# Side-chain swaps in a nanobody against holo-[acyl-carrier-protein] synthase

The target is holo-[acyl-carrier-protein] synthase from Zavarzinella.

Target sequence: MDAVGLGTEIVECARVRAMIDEHAERFLTRVYTPDEVRYCQTRKNSTEHFAAIWAAKEAVFKALRVAGRGGAPWAQIEVEYRDDAPRVKVRGTIRQRMVEAGVGSILLTTAFSRHYATATAVALRAGAG

Starting nanobody, numbered sequentially rather than by an antibody scheme: QVQLVESGGGVVQTGDSLMLSCTVSGHTSGIVAMGWFRQTPRKQREFVAAIVLEDDDMIYGNSVKGRFTVSRDNAKNMVYLRMNSLKPEDTAVYFCAVVVNDDYFDISPSAFDYWGQGTQVTVSS

Predicted complex (target, then binder):
């Protein structure tokens, strides 16, 4: 399997806390899906989890070379953790962008500390079969 | 257990149109996507088109976008591939395939759980 794109992102947890404090549901519904919000809010260190998921979405955009200018479709990328391993679901225009770029799947990893969250995404070429 | 049966293949001329059908039967409650692949001798299966059942999003491979249309009929558990402006390069065995119980997007053949036996499409010059 060949990698055709790579993206990484670092997000300050304090910035995410500030966005949540200042904008509340407007920020959350613009960036996250309902399932992501539920996941983060039920976890210890909820702000760090929000930051990790936001970093993950930005890393995916970079791996796919999607412009992140205003109107970015963050909610079309959903991060789901299974056994504490992140998986990526895509919807809408992101699906078609993956096909246009020859991408079959996306690998994702996240990490955070007290102050920062980071994510790395690798876009893998669609298997020939 | 899901069974898939393709129909509508045949021999046509360059520039013609053709519609493939796929009847999906068996335990269909977990299907999340339905799609079409094609294969020529000595080559791996190529993604052609798919429809995602959650939102009816239609996704096309680069070589067929603008010429092919995927659609479905929920009442009949059928998926269709309308192929317009056919070229000799479209000659292949076309397979219907479905994804069950996994809503992570992946157009690789390994991501599809059940497959039909294929129907031949031959486009003469």
């Amino acid at each position: 399997m060949d990698a055709v794109g790579l993206g990484t992102e670092i997000v300050e947890c304090a910035r995410v806390r500030a966005m949540i404090d200042e904008h509340a549901e407007r920020f959350l519904t613009r960036v996250y899906t309902p399932d992501e919000v539920r996941y983060c809010q039920t976890r210890k260190n909820s702000t760090e989890h929000f930051a990790a998921i936001w970093a993950a979405k930005e890393a995916v955009f970079k791996a796919l070379r999607v412009a992140g200018r205003g109107g970015a479709p963050w909610a079309q990328i959903e991060v789901e953790y299974r056994d504490d391993a992140p998986r990526v679901k895509v919807r809408g225009t992101i699906r078609q962008r993956m096909v246009e770029a020859g991408v079959g799947s996306i690998l994702l990893t996240t990490a955070f500390s007290r102050h920062y969250a980071t994510a790395t995404a690798v876009a893998l070429r669609a298997g020939a079969g | 257990q899901v069974q898939l049966v393709e129909s509508g293949g045949g021999v046509v001329q360059t520039g013609d149109s053709l519609m493939l059908s796929c009847t999906v039967s068996g335990h269909t409650s977990g299907i999340v996507a339905m799609g079409w692949f094609r294969q020529t001798p000595r080559k791996q299966r190529e993604f052609v088109a798919a429809i995602v059942l959650e939102d009816d999003d239609m996704i096309y491979g680069n070589s067929v976008k603008g010429r092919f249309t995927v659609s479905r009929d929920n009442a009949k558990n059928m998926v269709y591939l309308r192929m317009n402006s056919l070229k000799p390069e479209d000659t292949a065995v076309y397979f219907c395939a479905v994804v069950v119980n996994d809503d992570y997007f992946d157009i690789s053949p390994s991501a599809f759980d059940y497959w039909g036996q294929g129907t031949q499409v031959t486009v003469s010059s």

All structures and binding effects described here are computed, and none is measured.

## Trial 1: Pro109 to Thr

Swapping the binder's Pro109, in CDR3, to Thr makes computed binding go down. Threonine frees a backbone that proline restrains and adds a hydroxyl. Neither the starting design nor the variant settles reliably on the target, so contacts cannot explain the difference.

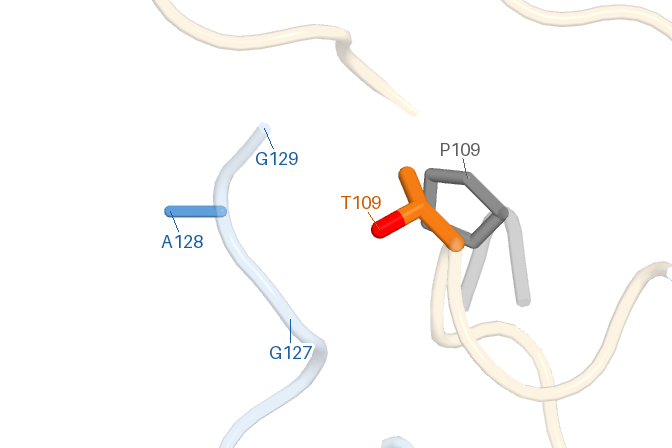
Pro109 to Thr near target Gly127, Ala128 and Gly129, with the old side chain gray, the new one orange and target residues blue. Here and below, any dashes link polar atoms that lie close in one sampled model; the text follows the consensus of the predictions, so the two can differ.

## Trial 2: Ser110 to Glu

The swap of Ser110 to Glu, also in CDR3, ranks worse than the start. A small neutral side chain becomes longer and negatively charged, but its surroundings are uncertain because the binder still lacks a dependable placement.

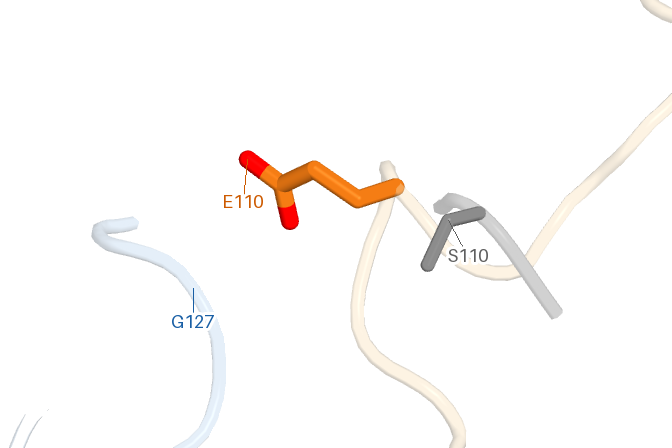
Ser110 to Glu beside target Gly127.

## Trial 3: Asp106 to Glu

Changing CDR3's Asp106 to Glu is disfavored by the calculation relative to the start. The swap keeps the negative charge and extends its reach by a methylene group, without producing a well-defined complex.

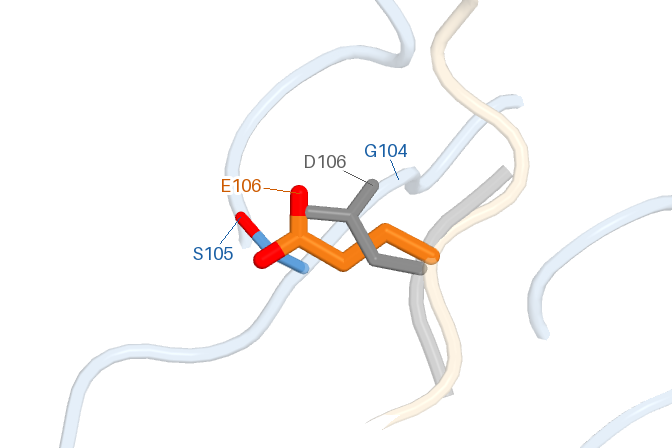
Asp106 to Glu near target Gly104 and Ser105.

## Trial 4: Asp103 to Ser

Asp103 to Ser is expected to reduce affinity compared with the start. This CDR3 swap trades a carboxylate for a small hydroxyl. The binding mode remains unresolved, so no particular interaction can be blamed.

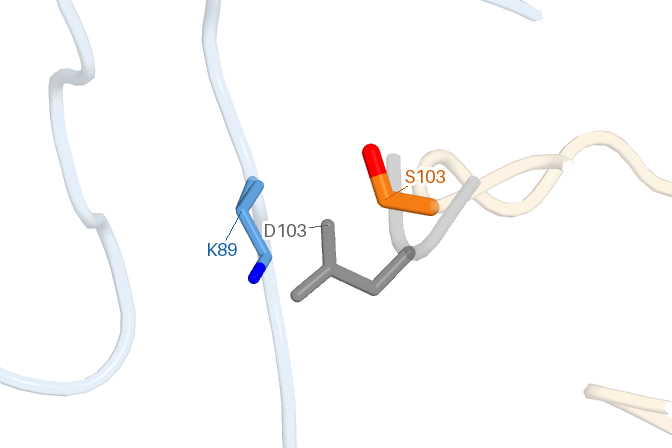
Asp103 to Ser beside target Lys89.

## Trial 5: Ile107 to Thr and Ser108 to Phe

Together, Ile107 to Thr and Ser108 to Phe are computed to be unfavorable against the start. One CDR3 position becomes smaller and more polar while its neighbor becomes bulky and aromatic. Their effects cannot be separated, and neither model offers trustworthy contacts.

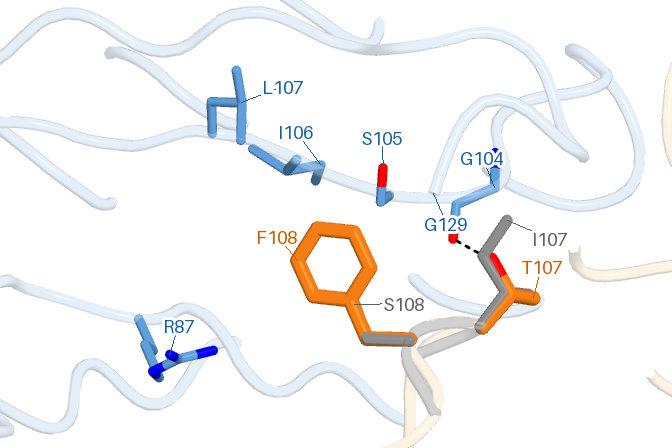
Ile107 to Thr and Ser108 to Phe, with the old binder laid onto the new pose, near target Arg87, Gly104, Ser105, Ile106, Leu107 and Gly129.

## Trial 6: Tyr104 to Phe

With Tyr104 changed to Phe, computed binding goes down. The CDR3 ring stays but loses its hydroxyl, and the placement is again too uncertain to interpret. The starting sequence remains the best design so far.

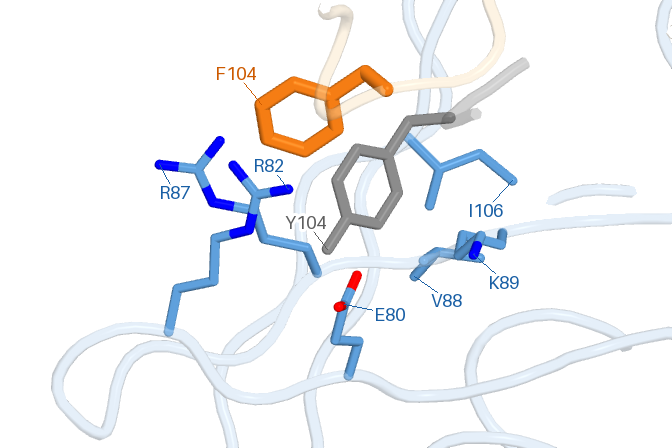
Tyr104 to Phe among target Glu80, Arg82, Arg87, Val88, Lys89 and Ile106.

## Trial 7: Asp102 to Asn

Asp102 to Asn, in CDR3, is strongly favored by the calculation. The binder now takes up a defined position on the target, although Asn102 itself makes no lasting contact with it.

Contacts at this residue therefore do not explain the gain. Replacing a carboxylate with an amide of similar size may ease repulsion within this acidic loop or change its preferred shape. The variant becomes the best design so far.

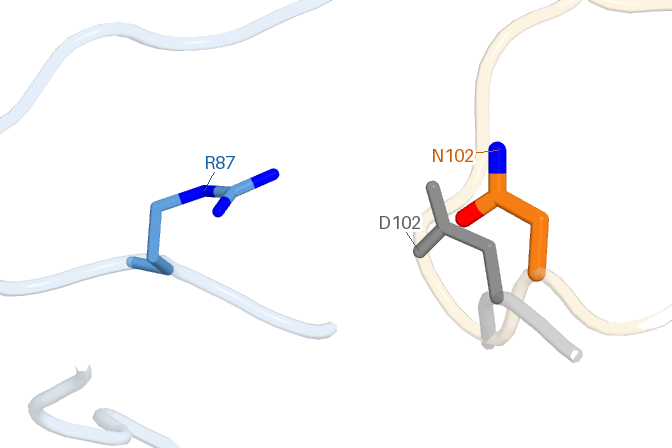
Asp102 to Asn near target Arg87.

## Trial 8: Pro109 to Val

On the Asn102 background, Pro109 to Val ranks far worse. The proline rests against target Ala128 and Gly129, at the end of the chain, whereas the valine variant has no reliable placement. Valine is similarly small and nonpolar, so the loss suggests that proline's backbone constraint matters. That reading also fits the earlier result with threonine.

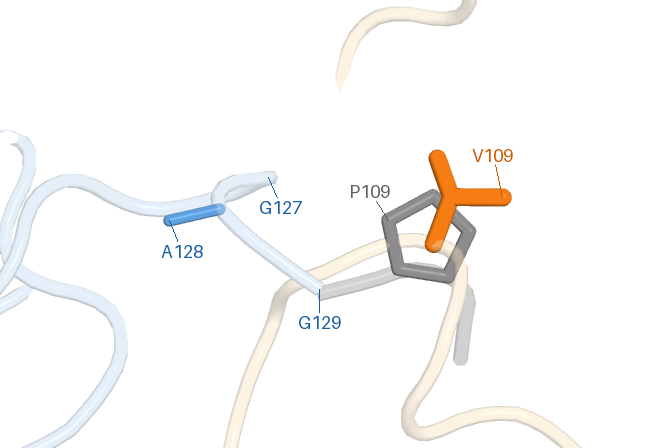
Pro109 to Val beside target Gly127, Ala128 and Gly129.

## Trial 9: Tyr104 to Phe

Tyr104 to Phe, now made alongside Asn102, is expected to reduce affinity sharply. The tyrosine hydrogen-bonds to target Glu80 and Arg82 and lies against Arg82, Arg87, Val88 and Lys89, all in strands. With phenylalanine, the complex is no longer well defined. Since only the hydroxyl is removed, its hydrogen bonds probably help anchor the ring on this charged surface.

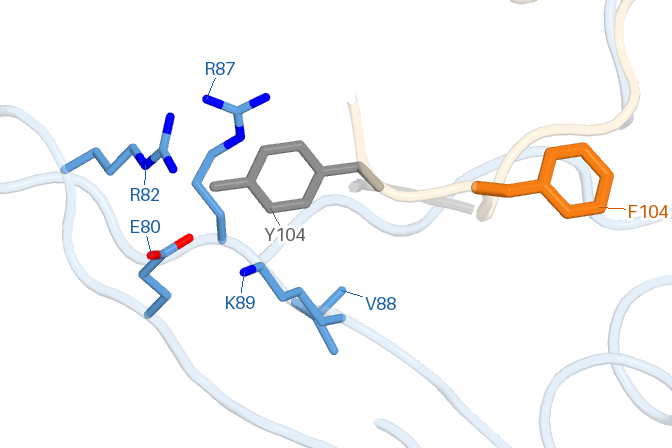
Tyr104 to Phe, with the variant laid onto the earlier design's pose, among target Glu80, Arg82, Arg87, Val88 and Lys89.

## Trial 10: Asp57 to Gln

Computed binding goes up when Asp57, in CDR2, becomes Gln. The aspartate forms a salt bridge with target Arg95, on a helix. Glutamine hydrogen-bonds to that arginine instead, reaches the backbone of target Gly92 in the preceding loop, and fits against both residues.

The longer amide can both donate and accept hydrogen bonds, which may outweigh the lost salt bridge and a lost contact between binder Lys65 and target Gln96. Gln57 is carried forward.

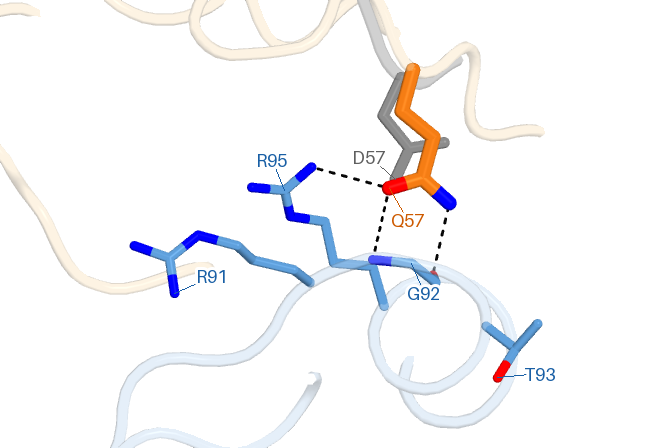
Asp57 to Gln near target Arg91, Gly92, Thr93 and Arg95.

## Trial 11: Asp103 to Pro and Asp106 to Asn

The paired CDR3 swaps Asp103 to Pro and Asp106 to Asn rank better than the best design so far. Pro103 stays against target Lys89 but gives up the aspartate's salt bridge to it. Asn106 touches target Gly104, just as Asp106 does.

No new contact accounts for the gain. A stiffer loop with less negative charge is a possible reason, but neither swap can be credited alone. Both are kept.

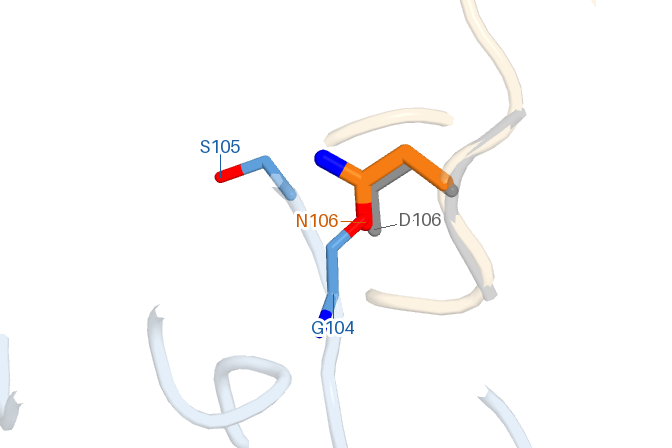
Asp106 to Asn near target Gly104 and Ser105.

## Trial 12: Tyr104 to Arg

Tyr104 to Arg is computed to be unfavorable. Arginine preserves the contacts with target Arg87, Val88 and Lys89, but it loses the hydrogen bond to target Glu80 and brings a positive charge close to target Arg87.

Elsewhere, binder Glu54 gains a salt bridge to target Lys89, and binder Asn106 a hydrogen bond to the backbone of target Gly104. However, Glu54 no longer lies against target Arg91, and binder Phe105 loses touch with target Val90 and Met98. Charge repulsion and looser neighboring contacts probably add to the cost of removing the tyrosine hydroxyl.

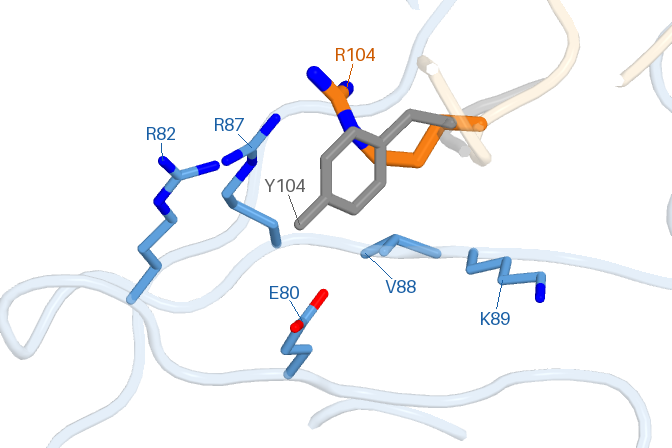
Tyr104 to Arg among target Glu80, Arg82, Arg87, Val88 and Lys89.

## Trial 13: Asp55 to Pro and Phe105 to His

Combining Asp55 to Pro in CDR2 with Phe105 to His in CDR3 makes computed binding go down steeply. In the best design so far, Asp55 forms a salt bridge with target Arg95, and Phe105 nestles among target Val90, Arg95, Met98 and Val99.

The variant has no dependable pose. Proline removes the charge and restricts CDR2, while histidine puts a smaller, polar ring on a mostly nonpolar patch. Either or both could be responsible.

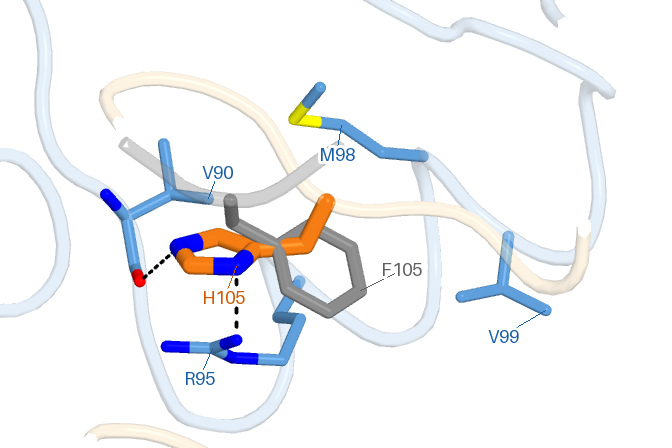
Phe105 to His among target Val90, Arg95, Met98 and Val99.

## Trial 14: Phe105 to Ile

The single swap Phe105 to Ile is strongly disfavored by the calculation. Isoleucine is hydrophobic, yet the binder's placement becomes uncertain. A shorter, branched side chain probably cannot span the space between target Val90 on the strand and Arg95, Met98 and Val99 on the helix as the flat ring does.

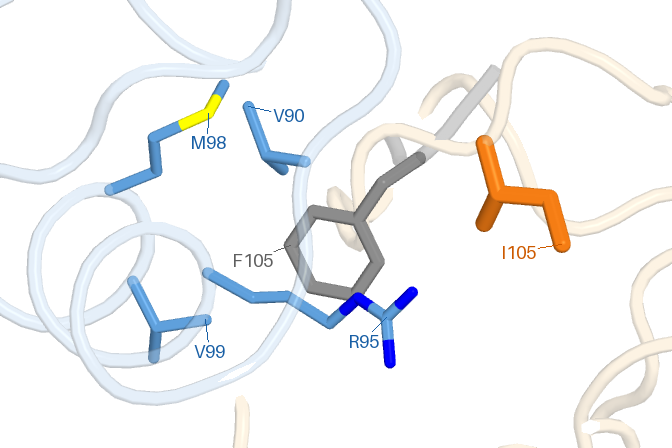
Phe105 to Ile among target Val90, Arg95, Met98 and Val99.

## Trial 15: Phe105 to Ala

Phe105 to Ala ranks far worse than the best design so far. The remaining methyl group only grazes target Val90 and Met98 and no longer reaches Arg95 or Val99.

Binder Glu54 also loses its close fit against target Arg91 and its salt bridge to Arg95, while binder Ser108 loses a hydrogen bond to the backbone of target Gly127. Binder Asn106 gains one to the backbone of target Gly104, apparently too little to compensate. The ring seems to steady the interface beyond its own site.

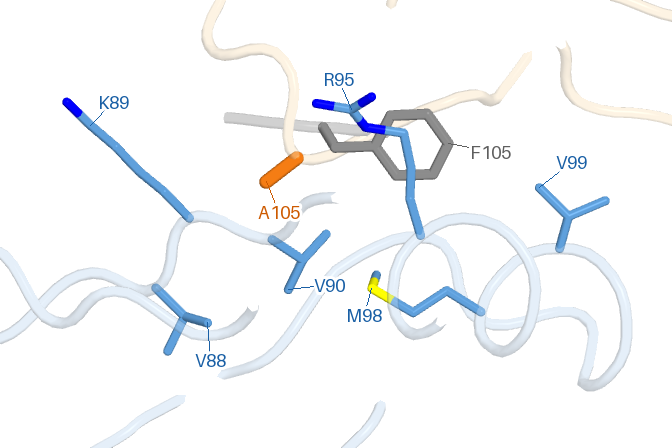
Phe105 to Ala near target Val88, Lys89, Val90, Arg95, Met98 and Val99.

## Trial 16: Phe105 to Met

A large reduction in affinity is expected for Phe105 to Met. Methionine is nonpolar and approaches phenylalanine in size, but the variant finds no settled position. Taken with isoleucine and alanine, this suggests that the patch around target Val90 and Met98 needs a broad, rigid ring as well as hydrophobicity.

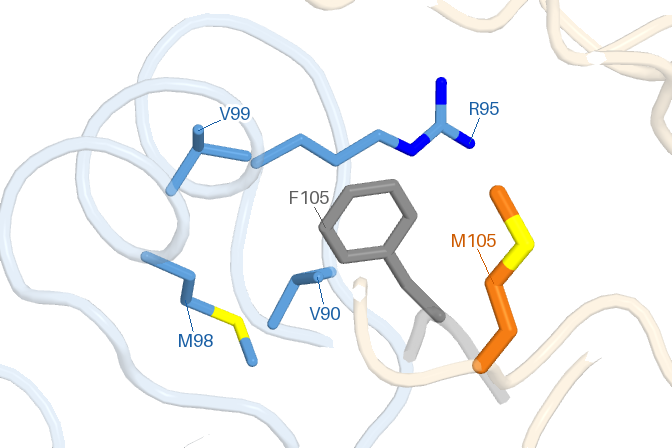
Phe105 to Met, with the variant laid onto the earlier design's pose, among target Val90, Arg95, Met98 and Val99.

## Trial 17: Ile107 to Met

Ile107 to Met, in CDR3, is computed to be highly unfavorable. Isoleucine sits against target Val99 and Ala126, whereas methionine merely brushes target Arg95, and the whole binder shifts.

Binder Pro103 picks up contacts with target Arg91 and Arg95, and binder Tyr104 with target Thr33. Meanwhile, CDR2 loses Val52's contact with target Arg95, along with Glu54's contact with Arg91 and salt bridge to Arg95. Isoleucine's compact, branched shape probably helps hold the loop in register.

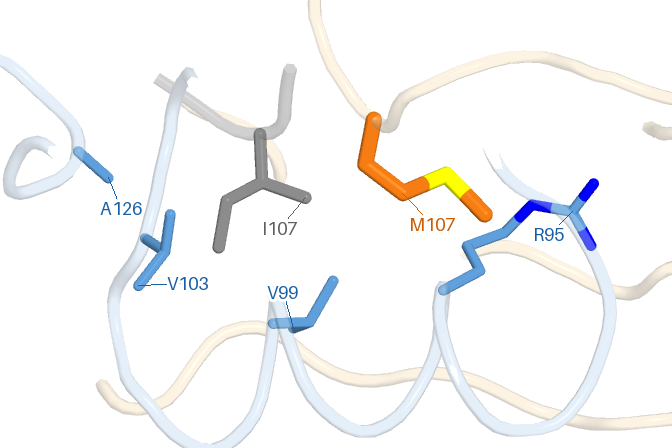
Ile107 to Met near target Arg95, Val99, Val103 and Ala126.

## The resulting design

The best design overall comes from trial 11 and carries Asp57 to Gln, Asp102 to Asn, Asp103 to Pro and Asp106 to Asn. It ranks far better than the start, and its interface is predicted with confidence.

Final sequence: QVQLVESGGGVVQTGDSLMLSCTVSGHTSGIVAMGWFRQTPRKQREFVAAIVLEDDQMIYGNSVKGRFTVSRDNAKNMVYLRMNSLKPEDTAVYFCAVVVNNPYFNISPSAFDYWGQGTQVTVSS

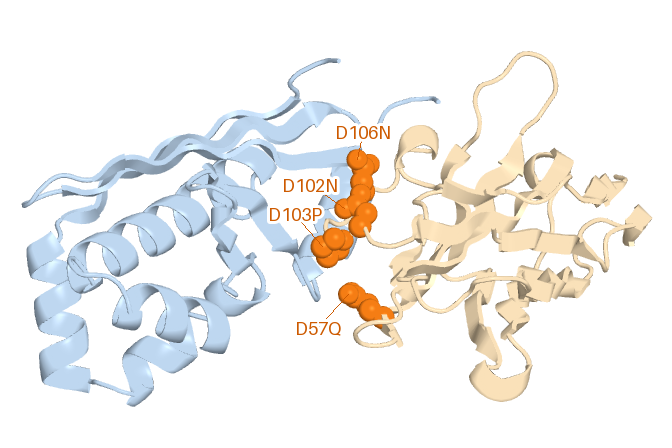
The whole final complex, with the target pale blue, the binder pale orange and the side chains that differ from the start as orange spheres.

## What this target wants from a binder

In CDR3, the predictions favor Phe105 filling the patch formed by target Val90, Arg95, Met98 and Val99. Beside it, they favor Tyr104, whose ring lies along the target strand and whose hydroxyl reaches target Glu80. Branched Ile107 covers target Val99 and Ala126, while Ser108 and rigid Pro109 meet the target's tail.

In CDR2, the modelled interface pairs acidic Glu54 and Asp55 with target Arg95, and Glu54 also with target Arg91. At binder position 57, the calculation prefers a longer neutral amide that also reaches the backbone of target Gly92. Framework residues extend the interface, with binder Phe47 against target Val99 and binder Lys65 in a salt bridge with target Glu100.

Although this surface is rich in basic residues, more acid is not always favored: the predictions prefer Asn at binder position 102, and Pro103 with Asn106 as a pair. They argue against removing the hydroxyl or adding positive charge at binder position 104, replacing the ring at 105 with an aliphatic side chain, putting flexible methionine at 107, or giving up the proline at 109.